How does a small protein grip a surface where oily side chains sit among charged and polar ones? It has to cover the nonpolar patches while supplying partners for the polar groups it takes away from water. Here that surface belongs to a DUF3850 domain-containing protein from Tunavirinae, and the binder is a helical miniprotein of 93 residues.

The target sequence: MKRKQHDLKIEPVHFFGVQMGGKKAEFRLNDRDFQEGDVLRLREWHYGDYTGREVSVLITDVTDVTKYINRANADTHNGNNFVMLSFNILPGTLCNKVYV

The starting binder: SKKEKREMRRIFQRIMNAIDKAIAFLNNGVSVDSDIKFTAEQRKEIGKELQYIYLSALDAVRGDLKKLIALEKELKALFAKYGLDYDKYAAEN

The predicted pose of the binder on its target:
């Protein structure tokens, strides 16, 4: 199986956390079958628009966390599981150009 | 106005350049022009201030030129407090 790249929106506060190196995981609905070895292209999203900033991370672990999610919320997602995606930043992928 | 949007974009890019380079320095010791070393507490404090300025600048660049100017002044003061040369960090490569 070819490893995939997934484009994901990320809020600025969390983008900053990834950039600072303290944020190494993302909580997501597994609607894209995330796998260890996949790349997340994190695109900063603010007020309904992409800012232009982005950074890529490599998924190093996928943990199913569905059993910790409120049943009503979990049942409304077409049977998709919820995952915690652990990752490391991919060096040299930070783009800080902001379209204003 | 067109001029105001261009000026806001220019100031915002300087702020972002400075923040990005400061983060790289804090994380890896890669310095534009400094041998300064920070304690763990200083790194945490600087990170919090950078986050505040970053998030505020993202809001202000949508239409508040005066706020952007004030935020750049705050960032300059933060750099001066920790012995960093803001203009070197803010400059485009």
């Amino acid at each position: 199986m070819k490893r995939k790249q997934h484009d994901l929106k990320i809020e600025p506060v969390h983008f900053f956390g990834v950039q600072m190196g303290g944020k190494k995981a993302e909580f997501r609905l597994n609607d894209r079958d995330f796998q260890e070895g996949d790349v997340l292209r994190l695109r900063e999203w603010h007020y309904g628009d992409y800012t232009g900033r982005e950074v890529s991370v490599l998924i190093t672990d996928v943990t199913d966390v569905t059993k910790y999610i409120n049943r009503a919320n979990a049942d409304t997602h077409n049977g998709n599981n919820f995952v915690m995606l652990s990752f490391n930043i991919l060096p040299g992928t930070l783009c800080n150009k902001v379209y204003v | 106005s067109k001029k105001e949007k261009r000026e806001m974009r220019r100031i915002f890019q300087r702020i972002m350049n400075a923040i990005d380079k400061a983060i790289a320095f804090l994380n890896n010791g890669v310095s534009v022009d400094s041998d300064i070393k920070f304690t763990a507490e200083q790194r945490k404090e600087i990170g919090k201030e950078l986050q505040y300025i970053y998030l505020s600048a993202l809001d202000a660049v949508r239409g508040d030129l005066k706020k952007l100017i004030a935020l750049e002044k705050e960032l300059k003061a933060l750099f001066a407090k920790y012995g960093l040369d803001y203009d070197k960090y803010a400059a485009e490569n």

Every structure and outcome below is a computed prediction, and none is a laboratory measurement. Each round makes one replacement in the running best, which at first is the starting binder.

Q: In round 1, binder Y54 in helix 2 lies against target F16 and R53 and hydrogen-bonds to E44 and R53. What is your verdict on Y54->F: a help, a hindrance, or neither?

A: A large hindrance to predicted binding. The binder can no longer be placed on the target with confidence. Phenylalanine keeps the ring and lacks only the hydroxyl, which suggests that this group's polar bonds help anchor the interface.

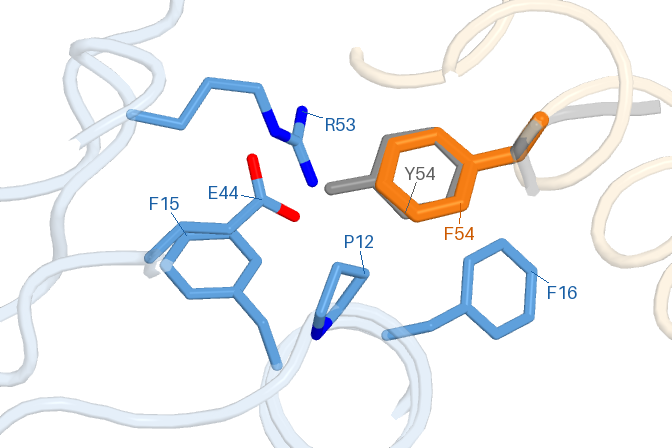
Y54->F near target P12, F15, F16, E44 and R53, with the old side chain gray, the new one orange and target residues blue. Here and below, any dashes link polar atoms that lie close in one sampled model; some don't hold up in repeat predictions, and the text doesn't count them.

Q: Binder D20 in helix 1 forms a salt bridge with target R53, hydrogen-bonds to Q19 and N96, and rests on N96. Suppose round 2 introduces D20->E. What happens to binding?

A: It is predicted to weaken. E20 keeps only its contacts with N96, while binder M16 and L50 come away from target R53 and F16, respectively. The charge is unchanged, so the extra methylene probably carries the carboxylate out of position.

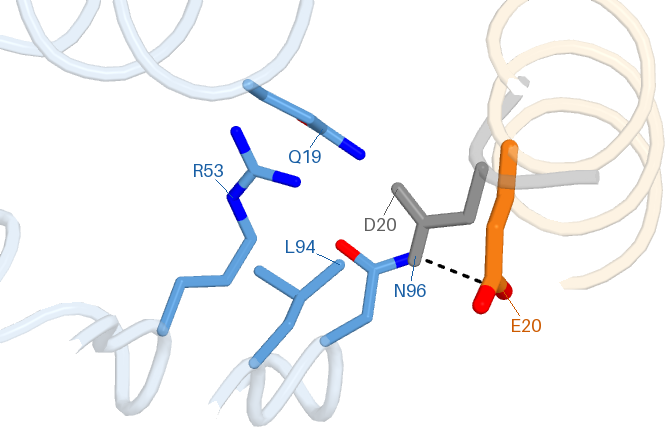
D20->E with target Q19, R53, L94 and N96.

Q: Round 3 makes Q51->V in helix 2, where the binder's glutamine leans on target F16. Gain, loss, or wash?

A: A predicted loss. V51 still meets F16, and binder F12 and Y54 gain packing against target V100 and E44, but binder L50 leaves F16 and L55 leaves target V13. A short, branched side chain may change how the helix sits.

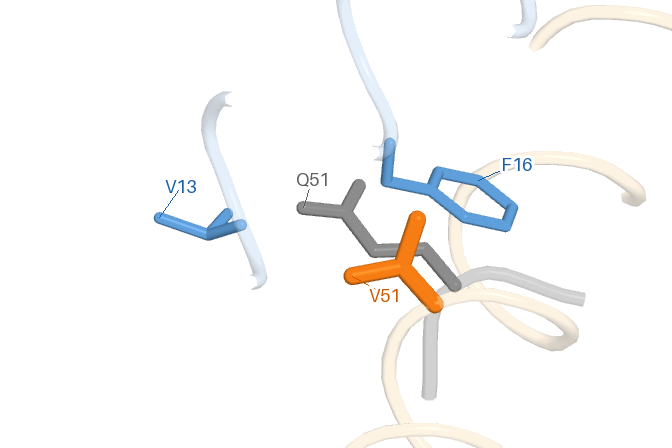
Q51->V beside target V13 and F16.

Q: Binder L26 in helix 1 only grazes target M20. What does L26->Y, in round 4, do to affinity?

A: It lowers predicted affinity. Y26 finds no lasting partner, and binder R9 loses touch with target V100. The larger ring seems to add bulk at the rim without adding useful packing.

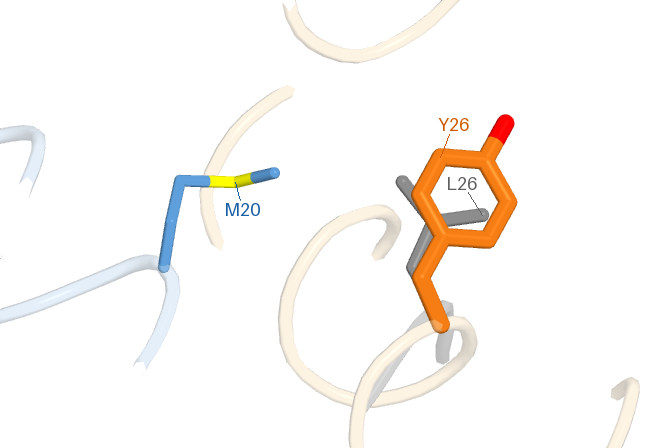
L26->Y near target M20.

Q: Binder F25 in helix 1 has no regular contact with the target. The claim for round 5 is that F25->K impairs recognition. True?

A: Not true; predicted recognition stays about steady. K25 also stays off the target, which may be why a charge is tolerated. Binder F12 and M16 pick up target V100 and V98 without clear benefit, and the starting binder remains the running best.

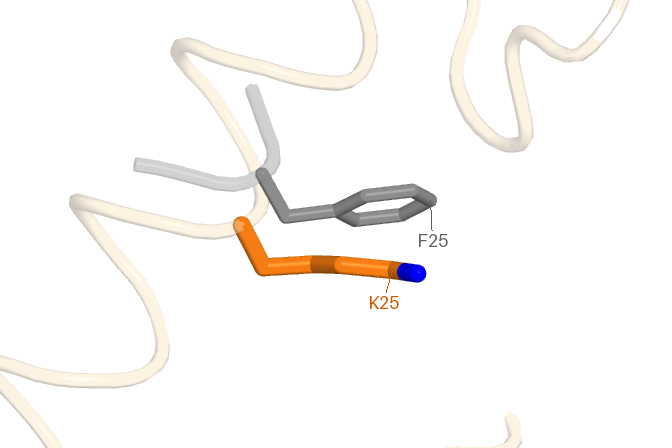
F25->K, with no target residue close enough to draw.

Q: Binder S34 sits in a loop, with no steady hold on the target. True or false: round 6's S34->A variant outperforms the running best.

A: True, it is predicted to bind better, and the replacement is carried forward. A34 does not engage the target either, and packing is lost between binder R9, M16 and D20 and target V100, R53 and N96, respectively. The contacts do not explain the gain.

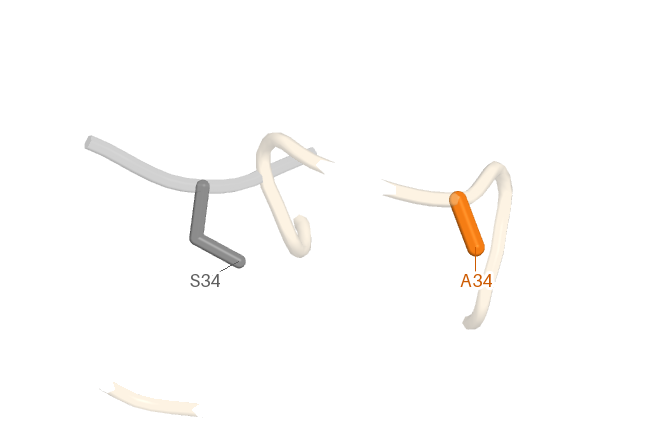
S34->A, with the old binder laid onto the new pose and no target residue within drawing range.

Q: Binder L55 in helix 2 covers target P12 and V13. Is L55->N, in round 7, a help, a hindrance, or neither?

A: A severe hindrance in the prediction, which yields no reliable bound arrangement. The side chains of proline and valine offer an amide no hydrogen bonds, so asparagine probably gives up hydrophobic packing for nothing in return.

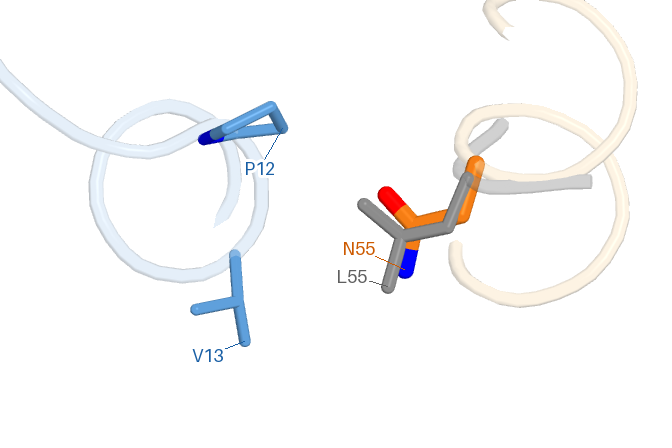
L55->N opposite target P12 and V13.

Q: Binder L50, also in helix 2, presses against target F16. If round 8 introduces L50->M, what becomes of binding?

A: It is expected to weaken. M50 merely brushes F16. Methionine is also nonpolar, but its flexible, unbranched chain may support the ring less well than leucine does.

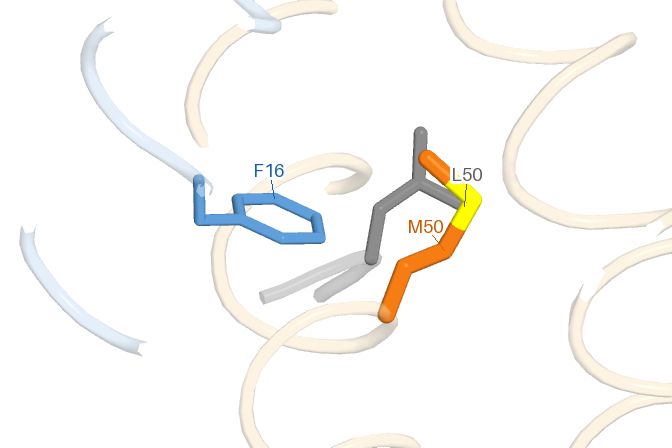
L50->M beside target F16.

Q: Round 9 makes D20->E again, now alongside A34. Binder D20 pairs with target R53, hydrogen-bonds to Q19 and N96, and touches L94. Gain, loss, or wash?

A: A computed loss. E20 touches L94 and N96 and still hydrogen-bonds to N96, but the links to Q19 and R53 vanish again. The repeat strengthens the inference that this polar cluster suits the shorter acid.

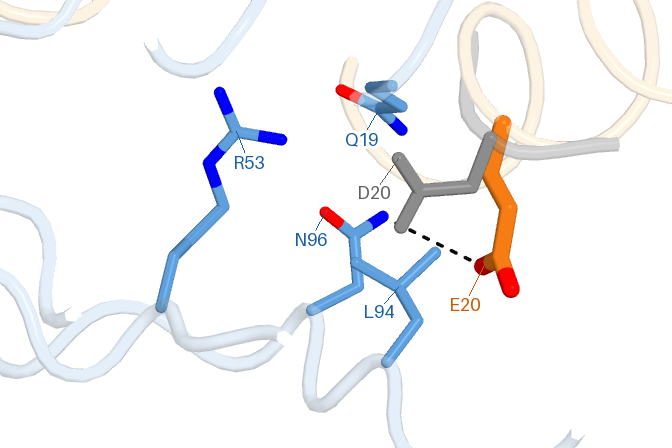
D20->E among target Q19, R53, L94 and N96.

Q: Binder F12 in helix 1 rests on V98, near the end of the target chain. What does round 10's F12->V do to affinity?

A: It raises modelled affinity, and V12 joins A34 in the running best. V12 still meets V98, as binder M16 now does, and binder Q13 gains hydrogen bonds to the backbone of target N96 and V98. The smaller side chain may let the target's tail settle closer. Binder Y54 loses its hydrogen bond to target R53, so that particular bond appears dispensable.

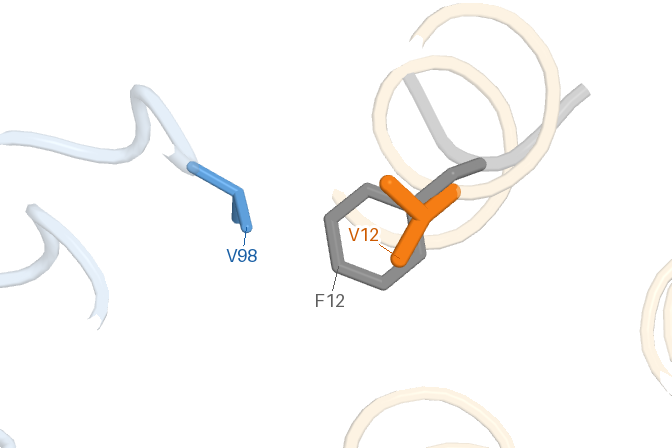
F12->V next to target V98.

Q: Binder I36 is a loop residue with no persistent target contact. In round 11, I36->V impairs recognition. True?

A: Not true; computed recognition is about unchanged, and the replacement is not kept. V36 likewise stays clear of the target, so trimming a carbon probably matters little.

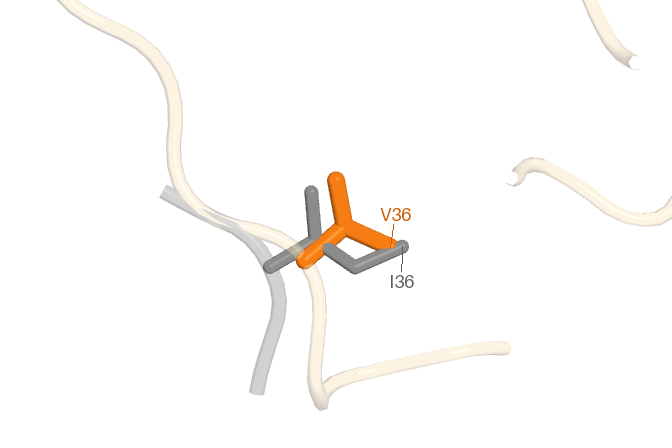
I36->V, with no target residue near enough to show.

Q: Binder A80 in helix 3 has no stable partner on the target. True or false: A80->K, in round 12, beats the running best.

A: False, the two roughly tie in predicted binding, and A80 stays. The lysine finds no target partner either, and presumably leaves its charge in water.

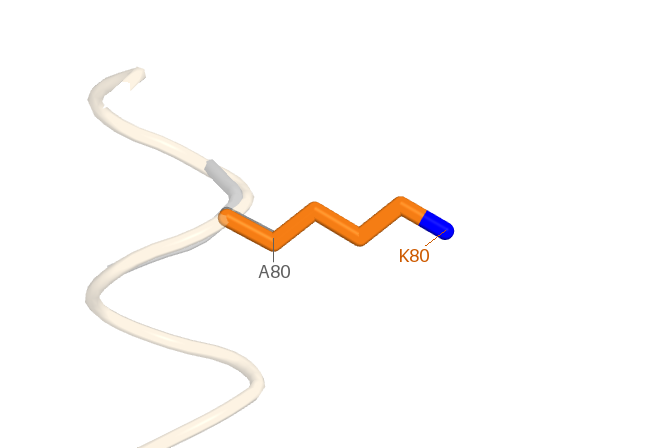
A80->K, with no target residue in drawing range.

Q: Binder V30 lies in a loop and makes no sustained contact with the target. What is your verdict on round 13's V30->I: help, hindrance, or neither?

A: A help to predicted binding, so I30 is carried forward with V12 and A34. I30 itself stays off the target, yet binder K5 and M8 now reach target V100, and binder Q13 adds a hydrogen bond to target N96. The effect looks indirect, perhaps through a shift in how helix 1 is supported.

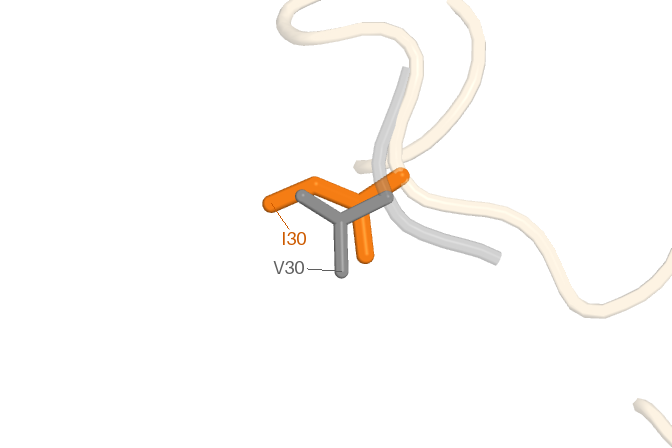
V30->I, with no target residue close enough to appear.

Q: Suppose round 14 introduces L55->F, where the binder's leucine still covers target P12 and V13. What happens to binding?

A: It is predicted to weaken greatly. F55 touches the same residues, but binder L50 leaves target F16, and binder Q13 loses its bond to the backbone of target V98. The ring may prop the surfaces apart. Together with L55->N, this suggests that the position needs both nonpolar character and a close fit.

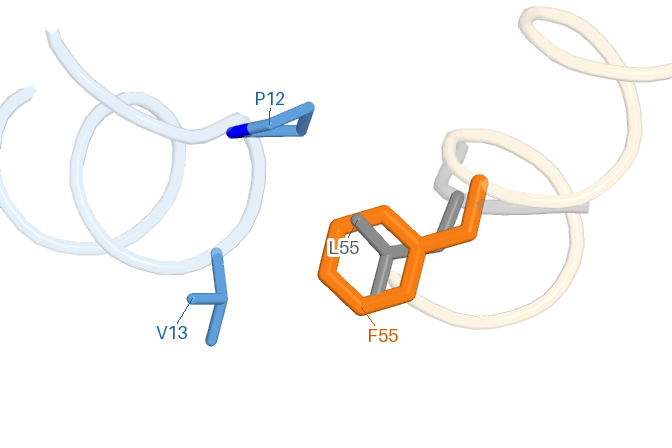
L55->F opposite target P12 and V13.

Q: Round 15 makes Y89->F in binder helix 4, where the tyrosine has no dependable target contact. Gain, loss, or wash?

A: A predicted wash, and Y89 stays. F89 is no more involved with the target. Compare binder Y54: the worth of a hydroxyl seems to depend on the partners around it.

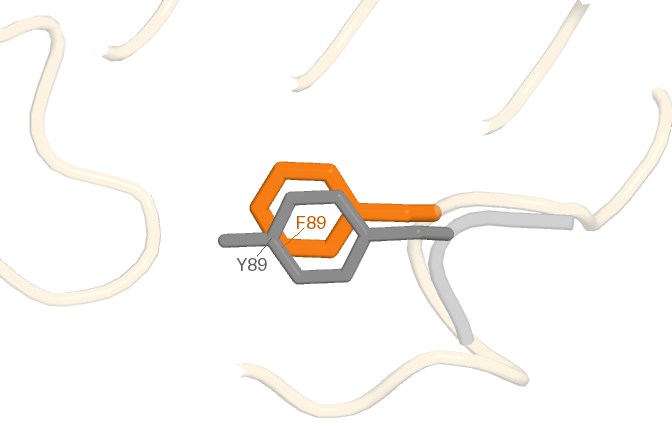
Y89->F, with no target residue near enough to draw.

Q: Binder V12 sits against target V98. What does V12->L, in round 16, do to affinity?

A: It lowers computed affinity. L12 still touches V98, and binder Q13 gains packing there, but binder L58 loses V98, while K5 and M8 lose target V100. Valine has now fared better than both phenylalanine and leucine, suggesting that a compact side chain leaves the tail room to settle.

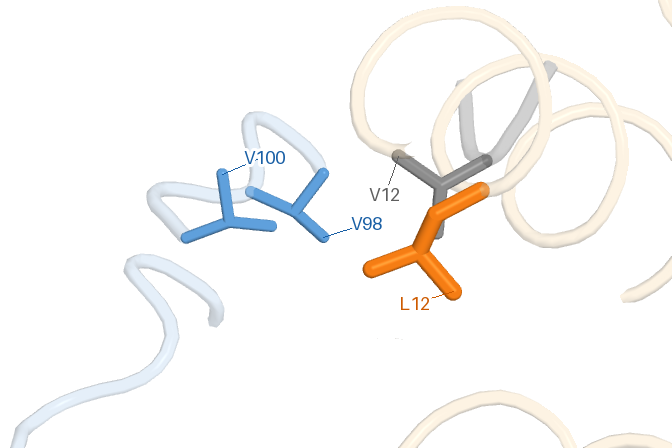
V12->L near target V98 and V100.

Q: Binder R62 in helix 2 lies along target Y47. In round 17, R62->W impairs recognition. True?

A: True, predicted recognition is impaired. W62 keeps Y47 and reaches target V100, and new hydrogen bonds join binder R9 to the V100 backbone and the binder's M16 backbone to target N96. However, binder K5 and M8 lose V100, and Q13 loses a hydrogen bond to N96. The bulky indole may draw the tail out of a more favorable arrangement.

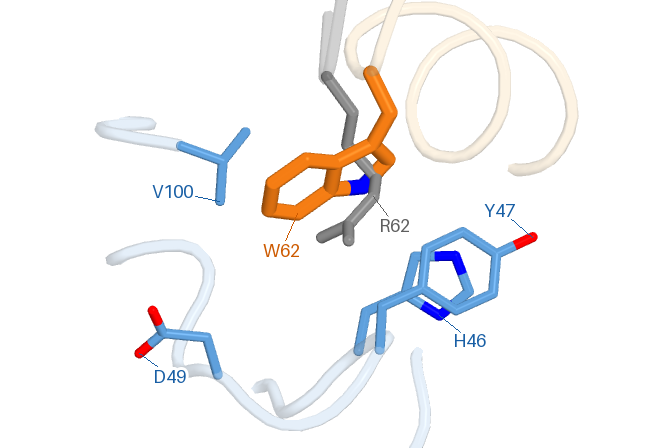
R62->W with target H46, Y47, D49 and V100.

Q: Binder R9 in helix 1 touches target V100. True or false: round 18's R9->A variant outperforms the running best.

A: False, predicted binding is about level, and R9 stays. A9 still touches V100, so arginine's length and charge appear to add little here.

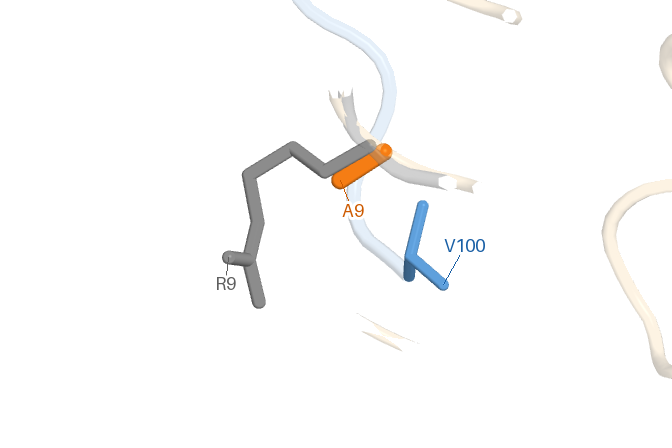
R9->A beside target V100.

The overall best design carries F12->V, V30->I and S34->A. It is predicted to bind far better than the starting binder, and its interface is modelled with confidence.

Its sequence: SKKEKREMRRIVQRIMNAIDKAIAFLNNGISVDADIKFTAEQRKEIGKELQYIYLSALDAVRGDLKKLIALEKELKALFAKYGLDYDKYAAEN

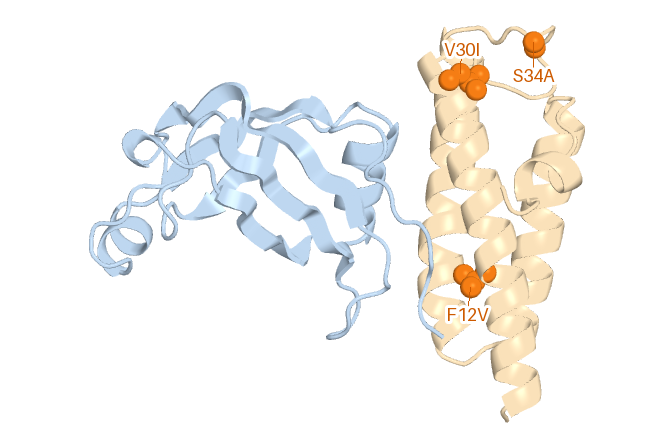
The whole final complex, with the target pale blue, the binder pale orange and the side chains that differ from the start as orange spheres.

Against this target, the predictions favor closely fitted nonpolar side chains over the helical patch of P12, V13, F16 and M20. On the binder, that means leucine at 55 and 50, with I23 and L58 adding cover, though neither of those is tested. Nearby, glutamine at 51 is preferred to valine.

For the polar part of the site, they favor binder Y54, whose hydroxyl reaches target E44 and R53, and binder D20, whose short side chain links target Q19, R53 and N96. Along the target's tail, from N96 to V100, they favor a compact valine at binder position 12, accompanied by backbone hydrogen bonds from Q13 and packing from K5, M8 and M16. Binder I30 and A34 are also preferred, although neither steadily touches the target.

The predictions weigh most heavily against removing the hydroxyl at binder position 54 or placing an amide or aromatic ring at 55. They also disfavor a longer acid at 20, methionine at 50, and added bulk at 12, 26 or 62.